A tyrosine, set just after a serine and a proline in a surface loop, was the most distinctive residue of the site on the target, a bacterial S-adenosylmethionine decarboxylase proenzyme. The binder was an antibody Fv, with its heavy chain (HC) and light chain (LC) each numbered sequentially as shown. All structures and binding effects described here were computed, and none was measured.

Target sequence: MREQALGRHLIVEVFDADPSLLNDAQALEQLLLDAARAAHATVIQSVFHQFSPYGVSGVVVIAESHLAIHTWPEYGYAAIDIFTCGPKMDLDAAIEVIRAGLGGRIFQIEIRRGQGVQSFQCAVGA

Starting design: VH: EVQLVESGGVVVQPGGSLRLSCAASGFTFSDVAMSWVRQAPGKGLEWVSLILPARGPTYYADSVKGRFTISRDNSKNSLYLQMSSLRAEDTALYYCASIKPFMSGFEREVEIVWGKGTTVTVSS VL: DIQMTQSPSSLSASVGDRVTITCQASQVIGEVLNWYQQKPGKAPKLLIYDASTLQTGVPSRFSGSGSGTDFTFTISSLQPEDIATYYCQQTYTFTWTFGPGTKVDIK

Co-folded model of the target and the binder:
């Protein structure tokens, strides 16, 4: 049985990042835009919001799906996810931009999405 | 129940030093940002200092920078304000406040709890 | 530090009147602005955060609006219990600042 995925979903946790940077919506927007471009994504639009008393949520919409972030500046923590349906995206380049920009410690897990959808019709070899 | 109780406010001479304390109960103290806010007699609110959760960074108003030090002892659930080089304009009621954004169901909320304040008077 | 101003410094209005208070920041702060009510002899109480979001339990006659540098706080129908001083506060940076306050009285 062959399994193919429709997309790659990278779950990223950033610990010990600078609280002031994590509370700066403009800087974070530029960072994720730079990450998307480094990954060779086609950027469509982005929306970022800074909360009171602190915290940022943002999304960069790309033709290949998205990058999203939510921050907890009070804990030096950010949760990031990158979803791509395109084989051309260089997710390692995106992560390196995020690492260089935020610092801290990064943990990541990749989830394959839509795995098995195309395998509903069993491939029977002739 | 969350409670904040300030203490240590007294009359002190200009140039003197004083340490204010804030005893906290009813929550996990190390998870919460803490602040000092003061109000001079008949005047408005003035933010003094902020300390982020755990042993997080500290921030100060320009008017107190270099003279006041905020600190916390998470094992004693206590917040402190060490005041030095006191001036007449530091005369105020000093409030301790806790600040916690949180989720209640699907809604983001902000909880702020205030103490009753402790009075510092700087006069000769 | 970001300076905050408020207008007017005081006002008197009748029960049922619409009251409007403005707040201005010395730089763009997005929507990262709070409104507090302080009644005489009491600690401040948060009414509105993120410029327009009502705190749980706050009556719907209170509202806020604005973004950037200019913000408005409104009491749609003034009640006797609304006698207080109202403060705006920015938390856009970690060096928080309050406005000077607006005293609201009943005629």
């Amino acid at each position: 049985m062959r399994e193919q995925a429709l997309g790659r979903h990278l779950i990223v946790e950033v610990f010990d990042a600078d609280p002031s940077l994590l509370n700066d919506a403009q800087a974070l927007e530029q960072l994720l835009l730079d990450a998307a471009r480094a990954a060779h994504a086609t950027v469509i639009q982005s929306v970022f919001h800074q909360f009171s008393p602190y915290g940022v949520s943002g999304v960069v919409v790309i033709a290949e799906s998205h990058l999203a972030i939510h921050t907890w500046p009070e804990y030096g923590y950010a949760a990031i996810d990158i979803f791509t349906c395109g084989p051309k995206m260089d997710l390692d380049a995106a992560i390196e931009v995020i690492r260089a920009g935020l610092g801290g410690r990064i943990f990541q897990i990749e989830i394959r999405r839509g795995q098995g959808v195309q395998s509903f019709q069993c491939a029977v070899g002739a | 129940e969350v409670q904040l109780v300030e203490s240590g406010g007294v009359v002190v001479q200009p140039g003197g030093s004083l340490r204010l304390s804030c005893a906290a109960s009813g929550f996990t103290f190390s998870d919460v940002a803490m602040s000092w806010v003061r109000q001079a007699p008949g005047k408005g609110l003035e933010w003094v200092s902020l300390i982020l959760p755990a042993r997080g960074p500290t921030y100060y108003a320009d008017s107190v920078k270099g003279r006041f030090t905020i600190s916390r002892d998470n094992s004693k659930n206590s917040l402190y304000l060490q005041m030095s080089s006191l001036r007449a304009e530091d005369t105020a009621l000093y409030y301790c406040a806790s600040i916690k954004p949180f989720m209640s169901g699907f809604e983001r909320e902000v909880e702020i709890v205030w103490g009753k304040g402790t009075t510092v008077t700087v006069s000769s | 530090d970001i300076q905050m101003t408020q207008s007017p410094s005081s006002l008197s209005a009748s029960v049922g009147d619409r009251v409007t208070i403005t707040c201005q920041a010395s730089q763009v702060i997005g929507e990262v602005l709070n409104w507090y009510q302080q009644k005489p002899g009491k600690a401040p109480k948060l009414l509105i955060y993120d410029a327009s979001t009502l705190q749980t339990g706050v009556p719907s006659r209170f509202s806020g609006s604005g973004s950037g540098t200019d913000f408005t706080f409104t009491i749609s129908s003034l009640q006797p219990e609304d006698i207080a001083t109202y403060y705006c506060q920015q938390t856009y940076t970690f060096t928080w600042t309050f406005g000077p306050g607006t005293k609201v009285d009943i005629k």

In the starting model, which served as the first lead, both antibody chains gathered around the target loop from Phe51 to Tyr54. The HC also reached target Pro19, Glu74 and Tyr75, while the LC met target Gln50 and a helical patch of Pro19, Ser20 and Asn23.

The first design changed HC aspartate 31 to arginine and ranked about the same, so the lead stood. Both residues in this CDR-H1 position hydrogen-bonded to target Tyr75 through their backbone, which probably explained why reversing the side-chain charge mattered so little.

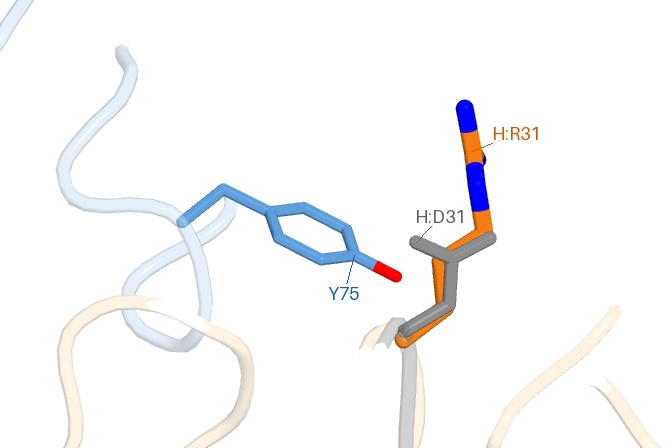
HC aspartate 31 to arginine beside target Tyr75, with the old side chain gray, the new one orange and the target blue. Here and below, any dashes link polar atoms that lie close in one sampled model; the description keeps to bonds found in a majority of the models.

Changing LC valine 32 to isoleucine brought a large predicted loss. The valine, in CDR-L1, had rested against target Gln50 and Ser52, but the variant could not be placed reliably. There may have been no room for an extra carbon, though no dependable contacts were available to confirm this.

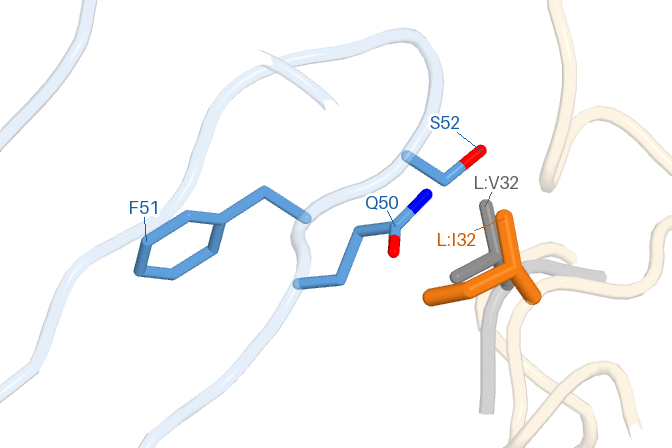
LC valine 32 to isoleucine, with target Gln50, Phe51 and Ser52.

A design combining HC aspartate 31 to serine with HC arginine 108 to aspartate ranked worse. HC Ser31 kept the backbone bond to target Tyr75. In CDR-H3, HC Arg108 had lain against target Phe51 and hydrogen-bonded to the backbone of Ser52 and Tyr54, whereas the short aspartate made no lasting contact. HC Pro101 also lost its contacts with the loop. Removing the arginine was the likelier cause, although it was not tested alone.

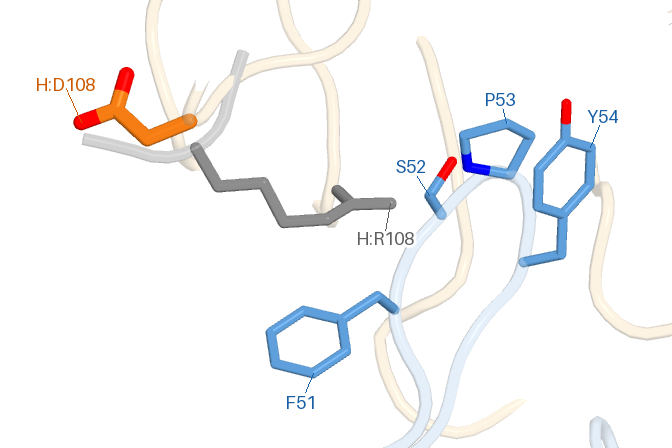
HC arginine 108 to aspartate, with target Phe51 through Tyr54.

With LC phenylalanine 94 changed to aspartate, the antibody was predicted to bind far more weakly. This CDR-L3 ring had bridged target Pro19, Ser20, Asn23 and Tyr54, and the variant had no trustworthy bound arrangement. A small carboxylate would be expected to cover that surface poorly and to be costly to bury.

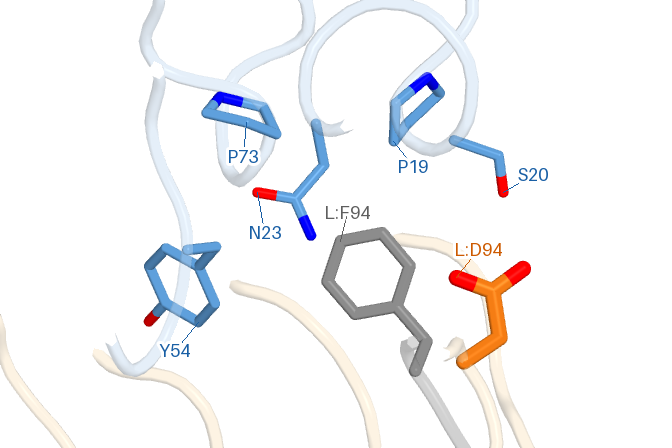
LC phenylalanine 94 to aspartate, overlaid on the lead's pose near target Pro19, Asn23 and Tyr54.

Together, HC aspartate 31 to methionine and LC aspartate 50 to methionine were computed to be unfavorable. HC Met31 added packing against target Tyr75. LC Met50, in CDR-L2, still touched target Phe51 and Ser52 but lacked the aspartate's hydrogen bond to the Ser52 backbone, and HC Arg108 lost its bond there too. The lost polar contacts plausibly outweighed the added packing.

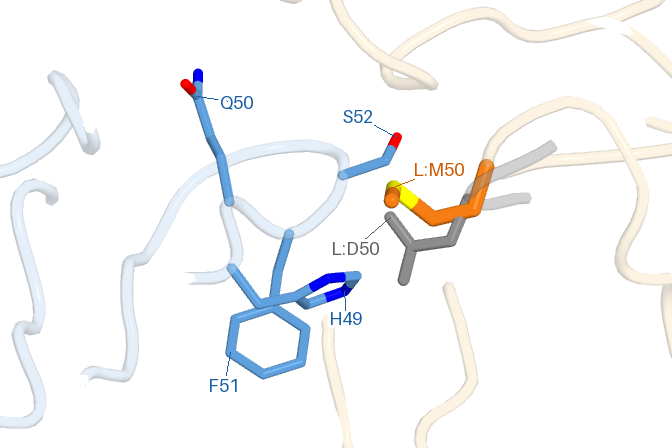
LC aspartate 50 to methionine, with target His49 through Ser52.

The substitution of LC phenylalanine 94 to asparagine ranked far worse. The ring's contacts with the target's helical patch and Tyr54 again gave way to an uncertain placement. Because asparagine is neutral, the earlier loss with aspartate probably reflected the missing ring more than the added charge.

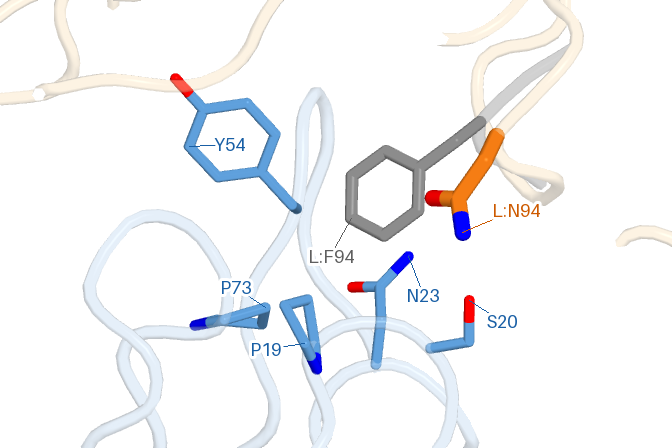
LC phenylalanine 94 to asparagine, overlaid on the lead's pose near target Pro19, Asn23 and Tyr54.

Changing HC proline 101 to lysine gave a predicted gain, and this design became the current lead. The CDR-H3 proline had simply packed against target Pro53 and Tyr54. Lysine lay along target Tyr54 and Glu74, hydrogen-bonding to the backbone of the former and forming a salt bridge with the latter. Its flexible stem and charged tip seemed to suit this mixed surface, even though HC Ala33 lost its packing on target Tyr54 and HC Arg108 its bond to that residue.

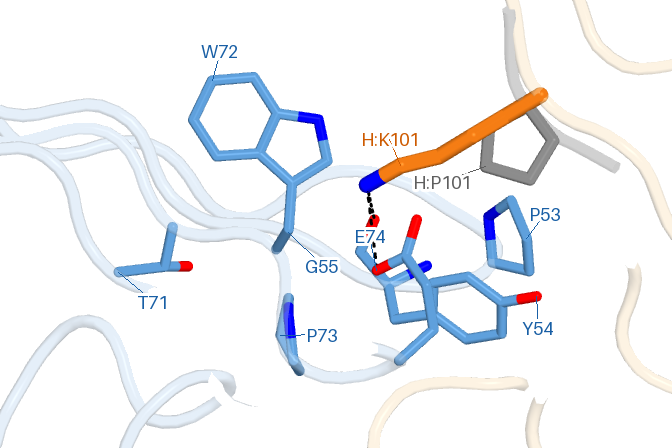
HC proline 101 to lysine, with target Pro53, Tyr54 and Glu74.

Against this new lead, LC tryptophan 96 to aspartate ranked worse. The CDR-L3 indole had leaned on target Tyr54, which the aspartate only grazed. Nearby, LC Asp50 and LC Thr91 rearranged their contacts with the loop, apparently without making up for the missing aromatic surface.

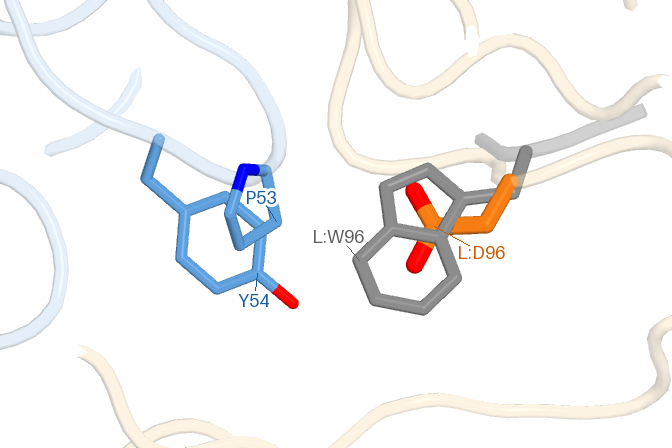
LC tryptophan 96 to aspartate, with target Pro53 and Tyr54.

The design changing HC leucine 52 to phenylalanine was predicted to bind more tightly and took over as the current lead. Leucine, in CDR-H2, had touched target Pro19 and Glu74. Phenylalanine kept both and also reached target Tyr54, while HC Pro57 slipped away from target Pro19. The new contact between aromatic rings was a reasonable explanation for the gain.

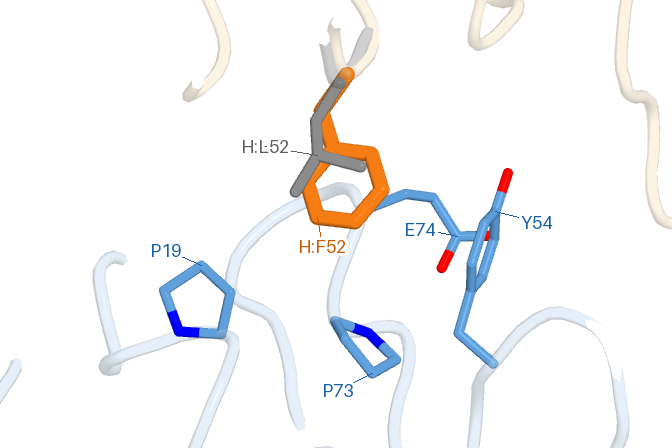
HC leucine 52 to phenylalanine, with target Pro19, Tyr54, Pro73 and Glu74.

Pairing HC alanine 33 to serine with LC tyrosine 49 to leucine was computed to be favorable, and both substitutions joined the current lead. The CDR-H1 alanine had by now only brushed target Tyr54, whereas serine hydrogen-bonded to it. In the LC framework, leucine settled against target Ser52, which the tyrosine had hardly touched. LC Asp50 gained a hydrogen bond to that serine as HC Arg108 lost one to its backbone. Either substitution, or both, could have supplied the benefit.

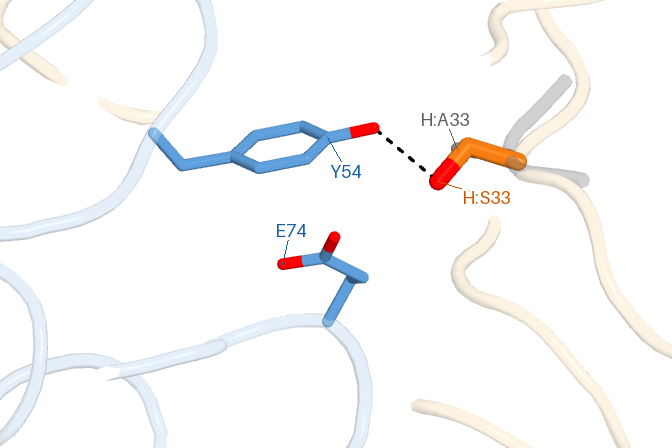
HC alanine 33 to serine, with target Tyr54 and Glu74.

The next design changed HC serine 33 to methionine and LC valine 32 to asparagine, for a large predicted loss. Methionine replaced the hydrogen bond to target Tyr54 with packing, while HC Phe52 lost that tyrosine and HC Lys101 stopped packing against target Glu74. Asparagine bonded to target Ser52 and the Gln50 backbone, but LC Asn34 lost its own bond to that serine. New contacts thus appeared to come at the expense of established ones, though the two substitutions could not be judged separately.

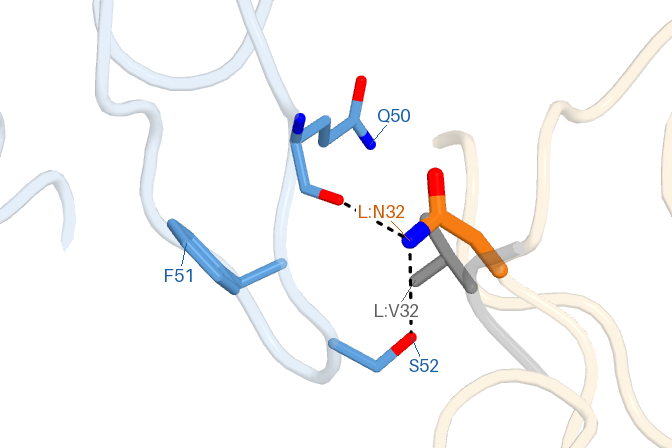
LC valine 32 to asparagine, with target Gln50, Phe51 and Ser52.

Changing LC phenylalanine 94 to isoleucine ranked worse. In the current lead, the ring touched target Pro19, Ser20, Asn23, Tyr54 and Pro73, whereas isoleucine only skimmed the helical patch. Hydrophobic character may have softened the loss relative to the polar replacements, but it did not reproduce the ring's reach.

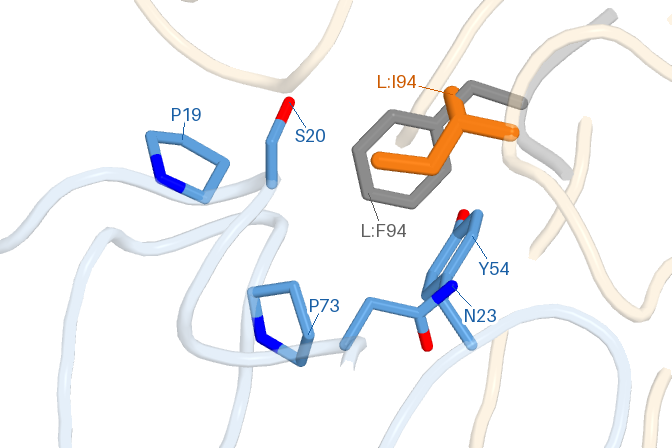
LC phenylalanine 94 to isoleucine, with target Pro19, Ser20, Asn23, Tyr54 and Pro73.

Predicted binding was essentially unchanged by HC lysine 101 to isoleucine, and the lead kept its lysine. Isoleucine still packed against target Pro53 and Tyr54 but gave up the backbone hydrogen bond and the salt bridge to target Glu74. HC Arg108 regained its bonds to the backbone of target Ser52 and Tyr54, perhaps in compensation. The salt bridge therefore looked dispensable.

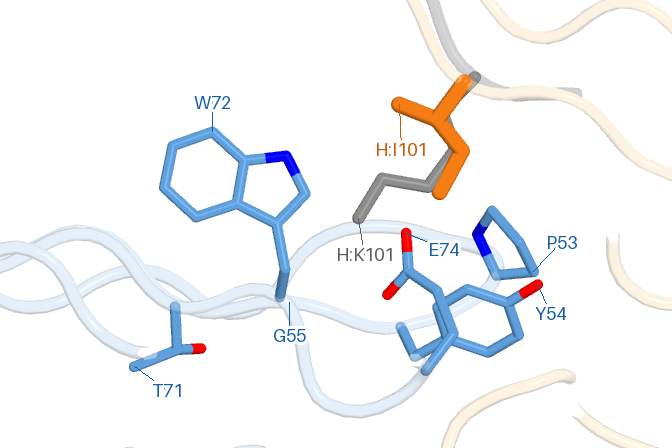
HC lysine 101 to isoleucine, with target Pro53, Tyr54 and Glu74.

A design carrying HC phenylalanine 52 to lysine and LC aspartate 50 to glycine was predicted to bind far more weakly. It removed both the ring beside target Tyr54 and Glu74 and the carboxylate that bonded to target Ser52. No reliable bound structure emerged, so the contacts could not show which loss mattered more.

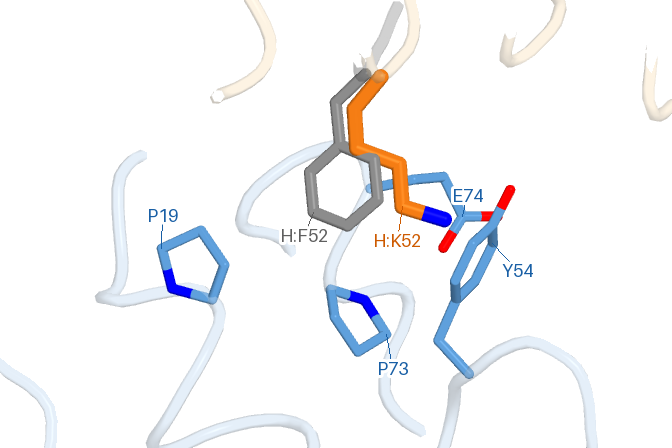
HC phenylalanine 52 to lysine, overlaid on the lead's pose near target Pro19, Tyr54 and Glu74.

The combination of HC proline 57 to leucine and LC phenylalanine 94 to glycine was computed to be strongly unfavorable. The CDR-H2 leucine packed against target Pro19 and Ser20, where proline had made only a glancing contact with Pro19. Glycine, however, held none of the ring's contacts, and LC Tyr92 lost its backbone bonds to target Asn23 and Gln50. Given the single substitutions at LC position 94, the missing ring was the probable cause.

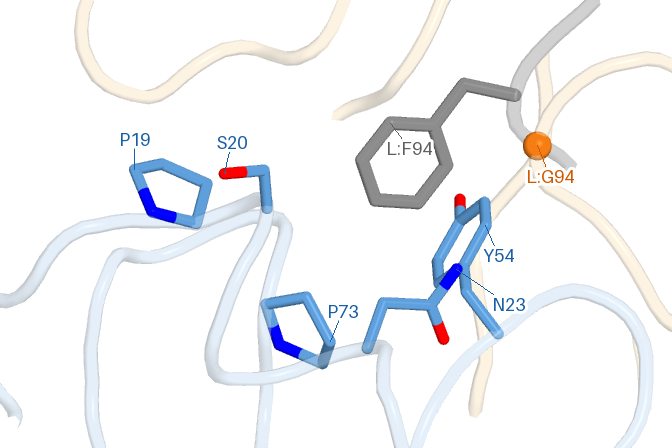
LC phenylalanine 94 to glycine, with target Pro19, Ser20, Asn23, Tyr54 and Pro73.

Changing HC lysine 101 to valine ranked about level with the current lead and was not carried forward. Of the lysine's contacts with target Pro53, Tyr54 and Glu74, valine kept only the first, and HC Arg108 again recovered its bonds to the loop backbone. Since lysine, isoleucine and valine fared alike, the earlier gain may have owed something simply to removing the rigid proline.

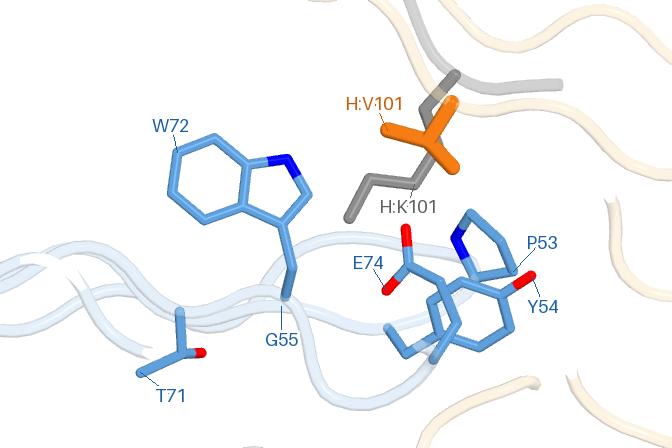
HC lysine 101 to valine, with target Pro53, Tyr54 and Glu74.

The best design overall combined HC alanine 33 to serine, HC leucine 52 to phenylalanine, HC proline 101 to lysine and LC tyrosine 49 to leucine. It ranked far better than the start, and its interface was modelled with confidence.

Final design: VH: EVQLVESGGVVVQPGGSLRLSCAASGFTFSDVSMSWVRQAPGKGLEWVSLIFPARGPTYYADSVKGRFTISRDNSKNSLYLQMSSLRAEDTALYYCASIKKFMSGFEREVEIVWGKGTTVTVSS VL: DIQMTQSPSSLSASVGDRVTITCQASQVIGEVLNWYQQKPGKAPKLLILDASTLQTGVPSRFSGSGSGTDFTFTISSLQPEDIATYYCQQTYTFTWTFGPGTKVDIK

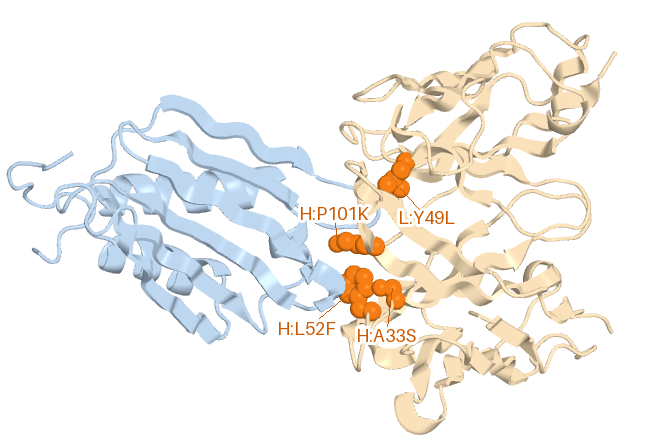
The whole final complex, with the target pale blue, the binder pale orange and the side chains that differ from the start as orange spheres.

The predictions favored a binder that surrounded target Tyr54 with aromatic side chains. LC Phe94, which also covered the helical patch, had the clearest support, followed by LC Trp96 and HC Phe52. Around target Phe51 and Ser52, the preferred designs kept a compact LC Val32 and the hydrogen-bonding LC Asp50 and HC Arg108, although the evidence for those two came from paired substitutions. A small hydroxyl at HC position 33 and leucine at LC position 49 were favored as a pair. HC position 101 accepted lysine or a branched hydrophobic residue in place of proline, and HC position 31 tolerated a charge reversal. The changes to avoid, by these predictions, were replacing the aromatic rings with smaller or polar groups, enlarging LC Val32, and giving up the hydrogen bonds to the target loop without others to replace them.